# Design review: an antibody Fv against a Listeria Ig-like domain-containing protein

The site on this Ig-like domain-containing protein from Listeria poses a problem of polar recognition. Its strands and loops display threonines, lysines, glutamates and a tyrosine, with little aliphatic surface to bury. Such groups are comfortable in water, and an antibody that covers them has to compensate for the water it displaces.

Target sequence: MRTKIEKNSVCLTVNSNEWSKISKTKIVHLPYSEKITVGTKIEITCKQTGTYTTYQIHMIYGMKHYTKVELR

Starting Fv: VH: QVQLQQPGAELVRPGASVKLSCKASGYTFTDYAINWFKQRPDQGLEWIGRINAQNGKTHYNQKFKDKAILTVDRSSSTAYMQLSSLTSEDSAVYYCTRLGLEGPGSGTFAYWGQGTSVTVSS VL: DVVMTQTPLSLPVSLGDQASISCRSSQTLVTEAGNTYLHWYLQKPGQSPKLLIYKVSNRASGVPDRFSGSGSGTDFTLKISRVEAEDLGVYFCSQTTYDRPTFGGGTKLEIK

Here is the predicted structure of the unmutated complex.
Amino acid sequence: MRTKIEKNSVCLTVNSNEWSKISKTKIVHLPYSEKITVGTKIEITCKQTGTYTTYQIHMIYGMKHYTKVELR
Amino acid sequence: QVQLQQPGAELVRPGASVKLSCKASGYTFTDYAINWFKQRPDQGLEWIGRINAQNGKTHYNQKFKDKAILTVDRSSSTAYMQLSSLTSEDSAVYYCTRLGLEGPGSGTFAYWGQGTSVTVSS
Amino acid sequence: DVVMTQTPLSLPVSLGDQASISCRSSQTLVTEAGNTYLHWYLQKPGQSPKLLIYKVSNRASGVPDRFSGSGSGTDFTLKISRVEAEDLGVYFCSQTTYDRPTFGGGTKLEIK
């Protein structure tokens, strides 16, 4: 899983298994960043298809080694 | 080190078929789709379609769905495009490409084969 | 399909000149998340296209800082501050915002 975090957006690249899991759970683990806030848009791209879907961060939880986010 | 290797040229007769190859190296072949483009001289590039290298699922540009068939051979890390019923309008350079989906350059066609020049002549 | 229109079609220059190439799209290239997937490529004679600029203004690895991209929405520009011989060739804009990627018709940068 590869992540690029910018001021108003997150770009996330995932494999097919991760894609399916995120589609079902709406949960993503991200690196810590001050740029991640509720309402931040995340574009998630599947490597095997090259297609993307856009989600919005709904909730943020700070974990010991990562940021857990709930999407909608 | 991502490389997509294509043969340089194919000379074919009208009405025949040709199967173009694209051998991938420097990455896990099944992790990324392969896209194909057509370029006629001094013109832009037309997208032909893409193939999921893991499961073989294809998506075609409507213009090419009766012209091109995309396949993969996972054991040799090679993608193929078969062009059928060739006419002079099929004379072009054909490129295989892979998206750059890592870090900088993500979402672009960052990796290109050298192209195969197909010449259809009677 | 999203139509990408480049101007000029041919751009003759002297070495050391500044060059400017325009690209217009028939639809906005901004995604719901605010990303703009507009890219620039250089194709030298006998070679495949090489990525120069991605997402409007970001230089690809190894691309000199004399190349810069700008624009928004549907209007985009590539600038070369001091043209060198190695910069000659055909420049393409391209979009990957939509499922079917499209390219502009190209702009040939050539010596006067």
């Amino acid at each position: 899983m590869r992540t690029k975090i910018e001021k108003n957006s997150v770009c996330l690249t995932v494999n097919s298994n991760e894609w399916s899991k995120i589609s079902k759970t709406k949960i993503v683990h991200l690196p810590y960043s001050e740029k991640i806030t509720v309402g931040t848009k995340i574009e998630i791209t599947c490597k095997q298809t090259g297609t993307y879907t856009t989600y919005q961060i709904h909730m943020i939880y700070g974990m010991k080694h990562y940021t857990k986010v709930e999407l909608r | 080190q991502v490389q997509l290797q294509q043969p340089g040229a194919e000379l074919v007769r009208p009405g025949a078929s040709v199967k173009l190859s694209c051998k991938a190296s420097g990455y896990t072949f099944t992790d990324y789709a392969i896209n194909w483009f057509k370029q006629r001289p001094d013109q832009g590039l037309e997208w032909i379609g893409r193939i999921n290298a893991q499961n073989g699922k294809t998506h075609y540009n409507q213009k090419f769905k009766d012209k091109a068939i995309l396949t993969v051979d996972r054991s040799s890390s090679t993608a193929y495009m078969q062009l059928s019923s060739l006419t002079s309008e099929d004379s072009a350079v054909y490129y295989c490409t892979r998206l750059g989906l890592e870090g900088p350059g993500s979402g672009t066609f960052a990796y290109w084969g050298q192209g195969t020049s197909v010449t259809v002549s009677s | 399909d999203v139509v990408m229109t480049q101007t000029p079609l041919s751009l003759p220059v002297s070495l050391g000149d500044q060059a400017s190439i325009s690209c217009r799209s028939s639809q906005t290239l901004v995604t719901e998340a605010g990303n703009t997937y507009l890219h620039w490529y250089l194709q030298k004679p006998g070679q495949s296209p090489k990525l120069l600029i991605y997402k409007v203004s970001n230089r690809a690895s190894g691309v000199p800082d004399r190349f810069s991209g700008s624009g928004s929405g549907t209007d985009f520009t590539l600038k070369i501050s001091r043209v060198e011989a190695e910069d000659l060739g055909v420049y393409f804009c391209s979009q990957t915002t939509y499922d079917r990627p499209t390219f502009g018709g190209g702009t040939k940068l050539e010596i006067k």

Every structure and outcome here comes from computational prediction, and none has been measured. Binder residues carry H: for the heavy chain or L: for the light chain, target residues have no prefix, and numbering is sequential along each chain. Each design is built on and compared with the incumbent, the best design so far.

## 1. H:D31E and H:N52D

H:D31 in CDR-H1 forms a salt bridge with K47, and H:N52 in CDR-H2 rests against Q48. Together, the mutations are predicted to be deleterious, so the starting Fv remains the incumbent. The model finds no reliable pose, leaving it unclear whether the longer acid or the added charge is responsible.

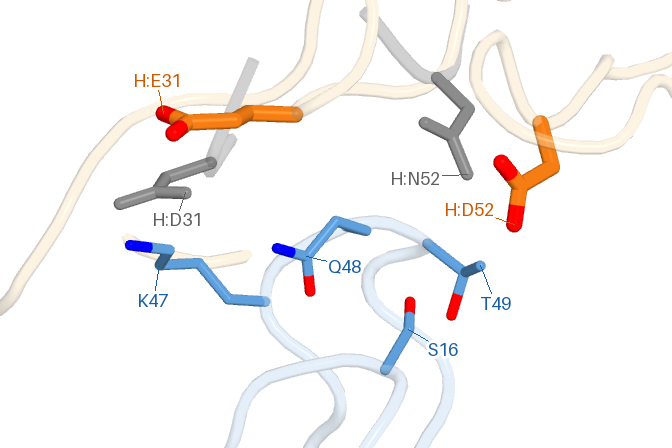
H:D31E and H:N52D beside S16, K47, Q48 and T49, with old side chains gray, new ones orange and target residues blue. Dashes in these pictures mark polar contacts in a single prediction; some don't hold up in repeat predictions, and the text doesn't count them.

## 2. H:E102R and L:Y54F

H:E102 in CDR-H3 lies against R2, while the framework residue L:Y54 has no consistent target contact. This design is predicted to bind worse and is dropped. Its placement is uncertain. Repulsion between arginines is plausible, but the pair does not separate that from the loss of the tyrosine hydroxyl.

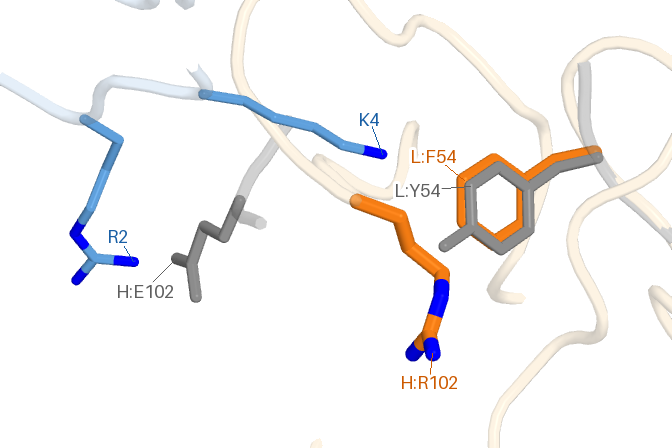
H:E102R and L:Y54F overlaid on the incumbent's pose, with R2 and K4.

## 3. H:L101Q and L:A33S

H:L101 in CDR-H3 touches T13, T45 and K47, and L:A33 in CDR-L1 sits against K41 and E43. Making both more polar is predicted to be strongly deleterious, and neither mutation is kept. No dependable pose emerges. Threonine and lysine have nonpolar portions, so either mutation may spoil a small hydrophobic contact.

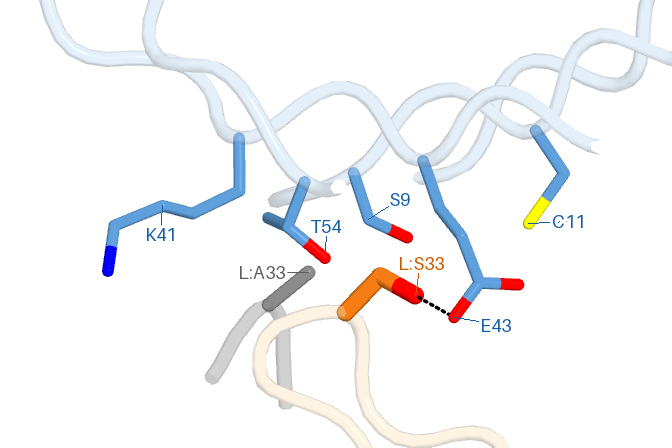
L:A33S with S9, C11, K41, E43 and T54.

## 4. H:E102Y

Tyrosine replaces the CDR-H3 glutamate that touches R2. Predicted binding is worse, and the glutamate stays. The new contacts cannot be assigned with confidence. An aromatic ring can stack with arginine, but here that may be a poor substitute for an opposite charge.

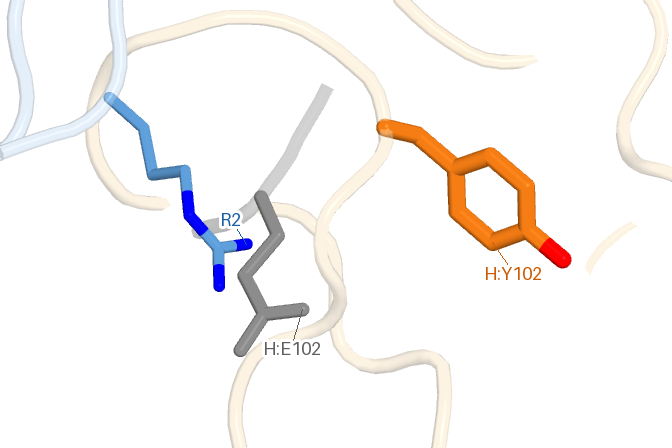
H:E102Y overlaid on the incumbent's pose, with R2.

## 5. L:T97N

L:T97 in CDR-L3 hydrogen-bonds to Y52 through its backbone. Asparagine is predicted to be deleterious and is not adopted. Although the pose is unresolved, one possibility is that the branched threonine helps hold the backbone in position for that bond.

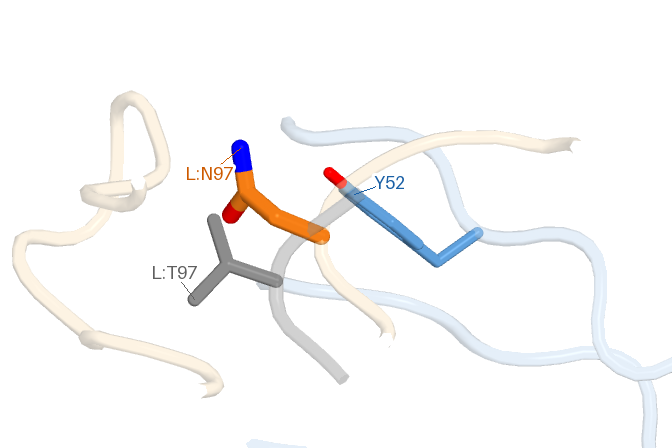
L:T97N next to Y52.

## 6. L:T31I

L:T31 in CDR-L1 hydrogen-bonds to E43 and nestles against both E43 and Y52. With isoleucine, the Fv is predicted to bind far worse, so threonine stays. The model settles on no clear arrangement. Isoleucine keeps the branching but adds bulk and lacks the hydroxyl, probably depriving the E43 carboxylate of a partner.

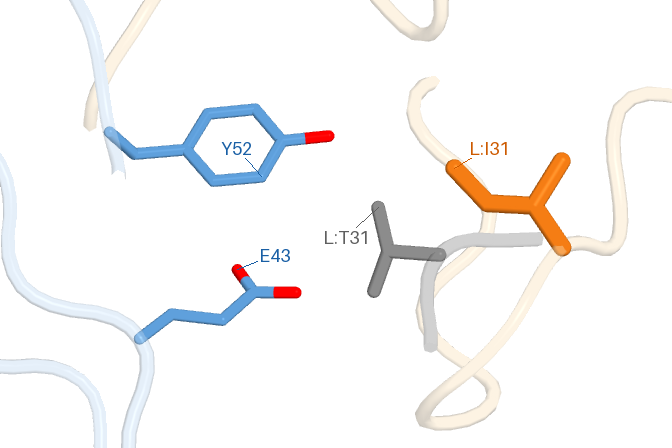
L:T31I overlaid on the incumbent's pose, with E43 and Y52.

## 7. H:Y32R

H:Y32 in CDR-H1 leans on K47. The mutation to arginine is predicted to be deleterious and is discarded. There is no trustworthy pose to inspect, but exchanging a ring for a positive charge beside lysine could both cost packing and add repulsion.

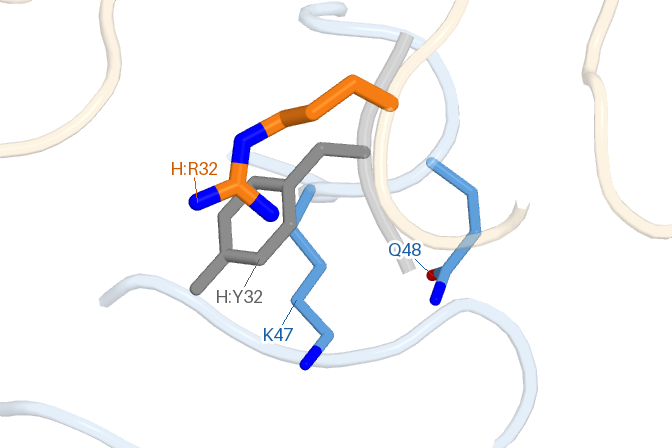
H:Y32R with K47 and Q48.

## 8. H:E102R

The glutamate against R2 becomes arginine, this time alone. The design is predicted to bind worse, and the incumbent stands. Its pose is uncertain, but the charge reversal evidently does not need L:Y54F to incur a penalty. Since tyrosine also loses here, R2 probably favors an acidic neighbor.

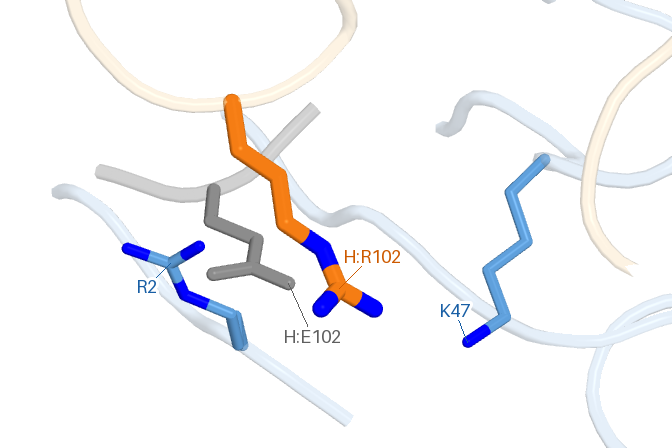
H:E102R with R2 and K47.

## 9. L:E32G

L:E32 in CDR-L1 contacts T54. Removing its side chain is predicted to be deleterious, so glutamate is retained. The complex is not reliably placed. Glycine may forfeit the T54 contact and also loosen the loop that surrounds E43.

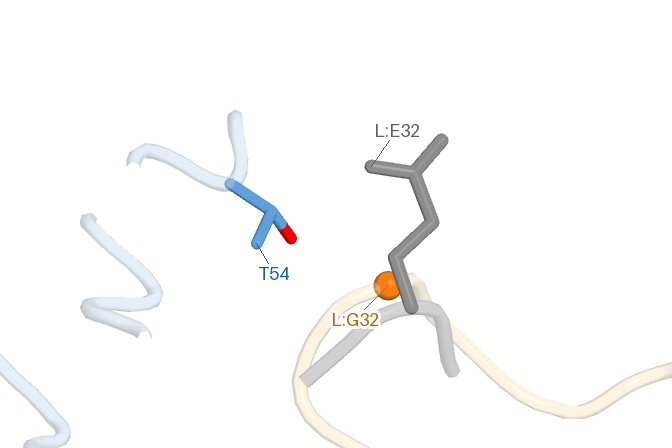
L:E32G beside T54.

## 10. H:R50L and H:L99E

H:R50 in CDR-H2 hydrogen-bonds to the T49 backbone, and H:L99 in CDR-H3 lies over G50. The double mutant is predicted to bind far worse and is set aside. No convincing pose results. Leucine's side chain cannot supply that bond, and burying glutamate against G50 may be costly, but their shares of the loss are unknown.

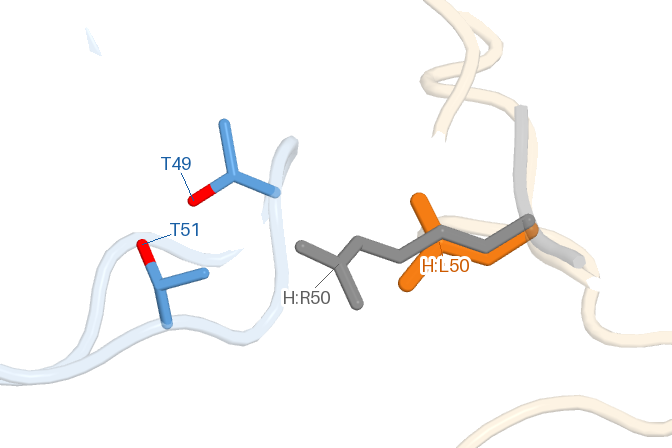
H:R50L overlaid on the incumbent's pose, with T49 and T51.

## 11. H:Y32T

Threonine replaces the CDR-H1 tyrosine that contacts K47. The predicted effect is deleterious, and the starting Fv is still the incumbent. The geometry is again uncertain. Because a small neutral residue and a long cationic one both lose here, the broad aromatic surface is likely what matters.

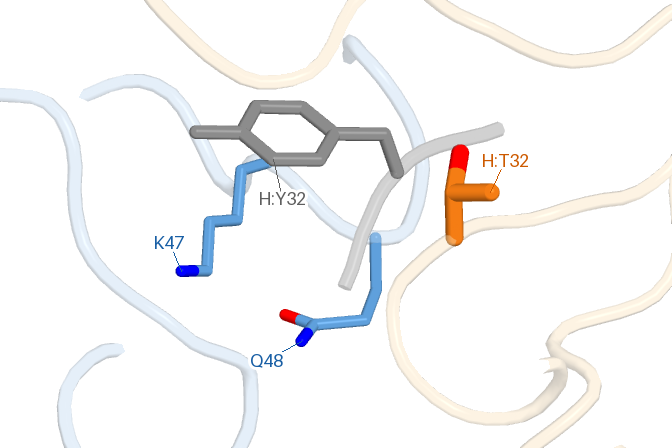
H:Y32T with K47 and Q48.

## 12. H:Q54L

H:Q54 in CDR-H2 rests against Q48. Leucine is predicted to be beneficial, and this design becomes the incumbent. H:L54 keeps the Q48 contact, while elsewhere L:E32 gains a salt bridge with K41. The glutamine makes no modelled hydrogen bond to the target, so leucine may offer similar packing at a lower cost in shedding water.

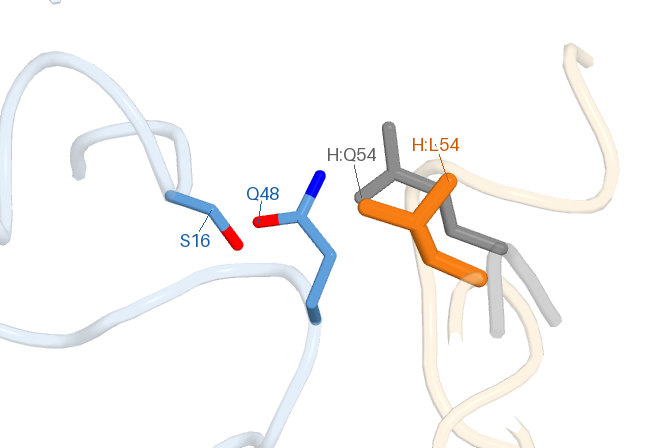
H:Q54L with S16 and Q48.

## 13. H:G107R

H:G107 in CDR-H3 makes no lasting contact with the target. With arginine there, the design is predicted to bind far better and takes over as incumbent. H:R107 hydrogen-bonds to the G50 backbone and lies against Y52. The gain probably comes from reach, as a long side chain adds both polar and packing contacts from a previously unused position.

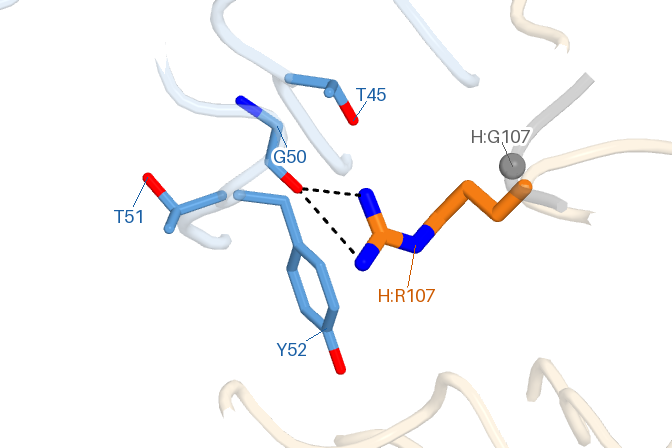
H:G107R with T45, G50, T51 and Y52.

## 14. H:N55D and H:G100S

Neither H:N55 in CDR-H2 nor H:G100 in CDR-H3 consistently touches the target. The pair is predicted to be beneficial, and both mutations join the incumbent. The new residues also lack stable target contacts, so contacts do not explain the gain. Altered charge or a less flexible CDR-H3 might contribute, but neither mutation can be credited alone.

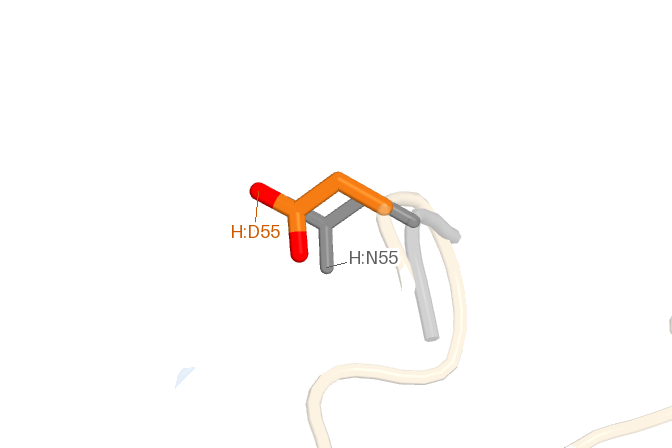
H:N55D, with no target residue near enough to draw.

## 15. L:Y37F

L:Y37 in CDR-L1 sits against E43 and hydrogen-bonds to it. Without its hydroxyl, the Fv is predicted to bind worse, so tyrosine stays. L:F37 only grazes E43, and H:A33 loses its contact with T49. As with L:T31I, the likely lesson is that a covered carboxylate needs hydrogen-bond donors.

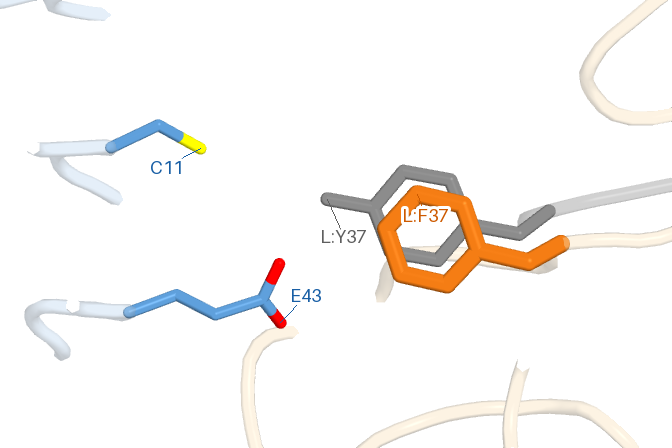
L:Y37F with C11 and E43.

## 16. H:L101H

In the incumbent, H:L101 touches T45 and K47, and its backbone hydrogen-bonds to T13. Histidine is predicted to be strongly deleterious and is rejected.

H:H101 touches T13 and K47 but lacks the hydrogen bond and the T45 contact. H:D31 loses its packing and salt bridge with K47, and H:A33 leaves T49. A new backbone bond between H:A33 and K47 and a salt bridge from H:R107 to E43 do not compensate. The flat, polar ring seems to fit less well than leucine, disturbing its neighbors.

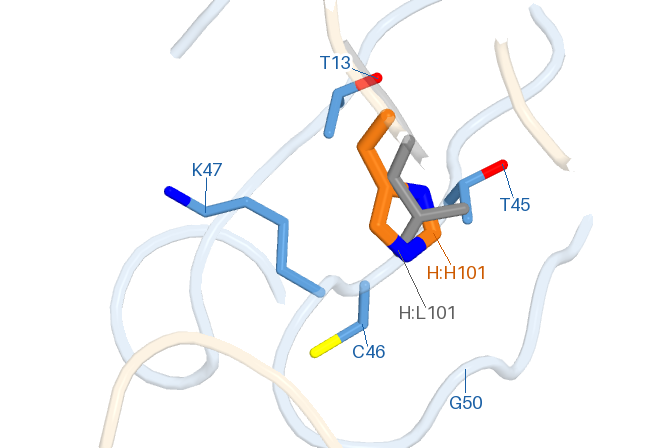
H:L101H with T13, T45, C46, K47 and G50.

## 17. L:A33L

Leucine replaces the CDR-L1 alanine that sits against K41 and E43. Binding is predicted to be far worse, and alanine is retained. L:L33 reaches S9, I42 and T54 as well as K41 and E43. However, the hydrogen bonds from L:T31 to E43 and from H:L101 to T13 disappear, as does the salt bridge between L:E32 and K41. The extra bulk probably wedges these polar partners apart.

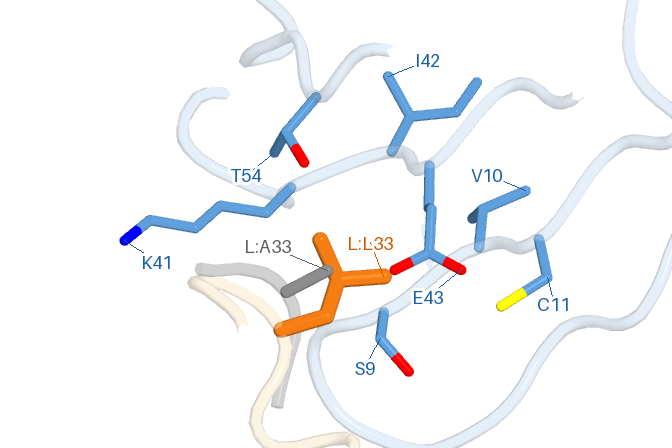
L:A33L with S9, K41, I42, E43 and T54.

## 18. H:D31G

H:D31 lies against K47, forms a salt bridge with it and shares a backbone-to-backbone hydrogen bond with Q48. Glycine is predicted to be roughly neutral, and the incumbent is unchanged. H:G31 only brushes K47 and Q48, so the contacts alone would suggest a loss. Perhaps the aspartate's interactions gain little over those it can make with water.

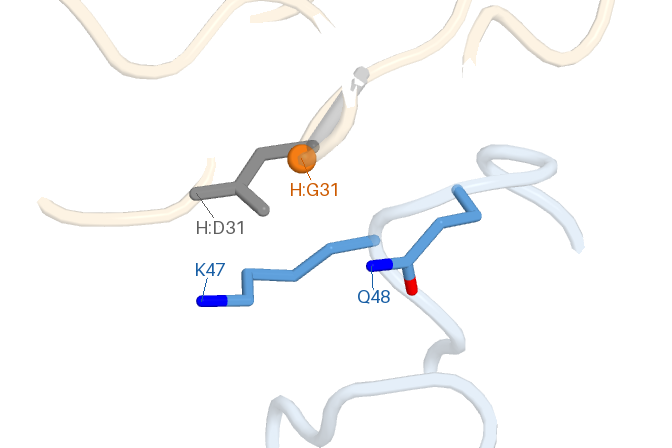
H:D31G with K47 and Q48.

## The resulting Fv

The best design carries H:Q54L, H:N55D, H:G100S and H:G107R, with the light chain unchanged. It is predicted to bind far better than the starting Fv, and its interface is modelled with confidence.

Final sequence: VH: QVQLQQPGAELVRPGASVKLSCKASGYTFTDYAINWFKQRPDQGLEWIGRINALDGKTHYNQKFKDKAILTVDRSSSTAYMQLSSLTSEDSAVYYCTRLSLEGPGSRTFAYWGQGTSVTVSS VL: DVVMTQTPLSLPVSLGDQASISCRSSQTLVTEAGNTYLHWYLQKPGQSPKLLIYKVSNRASGVPDRFSGSGSGTDFTLKISRVEAEDLGVYFCSQTTYDRPTFGGGTKLEIK

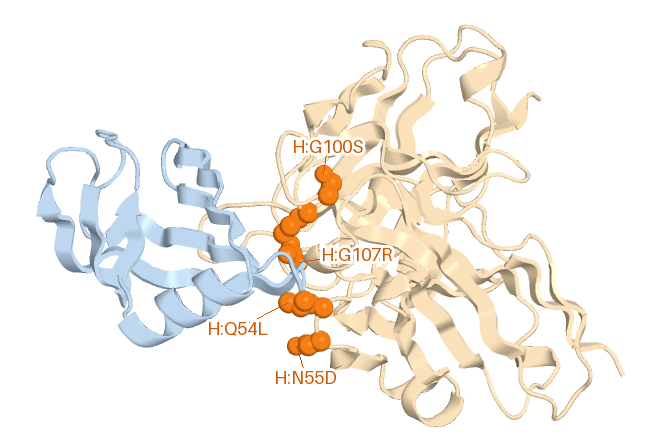
The whole final complex, with the target pale blue, the binder pale orange and the side chains that differ from the start as orange spheres.

## What this target wants from a binder

On the light chain, the predictions favor hydrogen-bond donors around E43: the hydroxyls of L:T31 and L:Y37, joined in the model by the untested L:N35. They also favor a small residue at L:A33, glutamate at L:E32 near K41 and T54, and threonine at L:T97 beside Y52.

On the heavy chain, the largest predicted gain comes from H:R107 reaching G50 and Y52. Leucine suits H:L54 against Q48 and H:L101 against T45 and K47. A ring is preferred at H:Y32, and an acid at H:E102 near R2. The support for keeping H:R50 with H:L99, and H:D55 with H:S100, applies only to each pair. The H:D31 salt bridge appears dispensable.

The predictions argue against removing donors from E43, placing arginine at H:Y32 or H:E102, making H:L101 polar, or adding bulk at L:A33. Touching more of this surface appears to help only when the central polar contacts survive.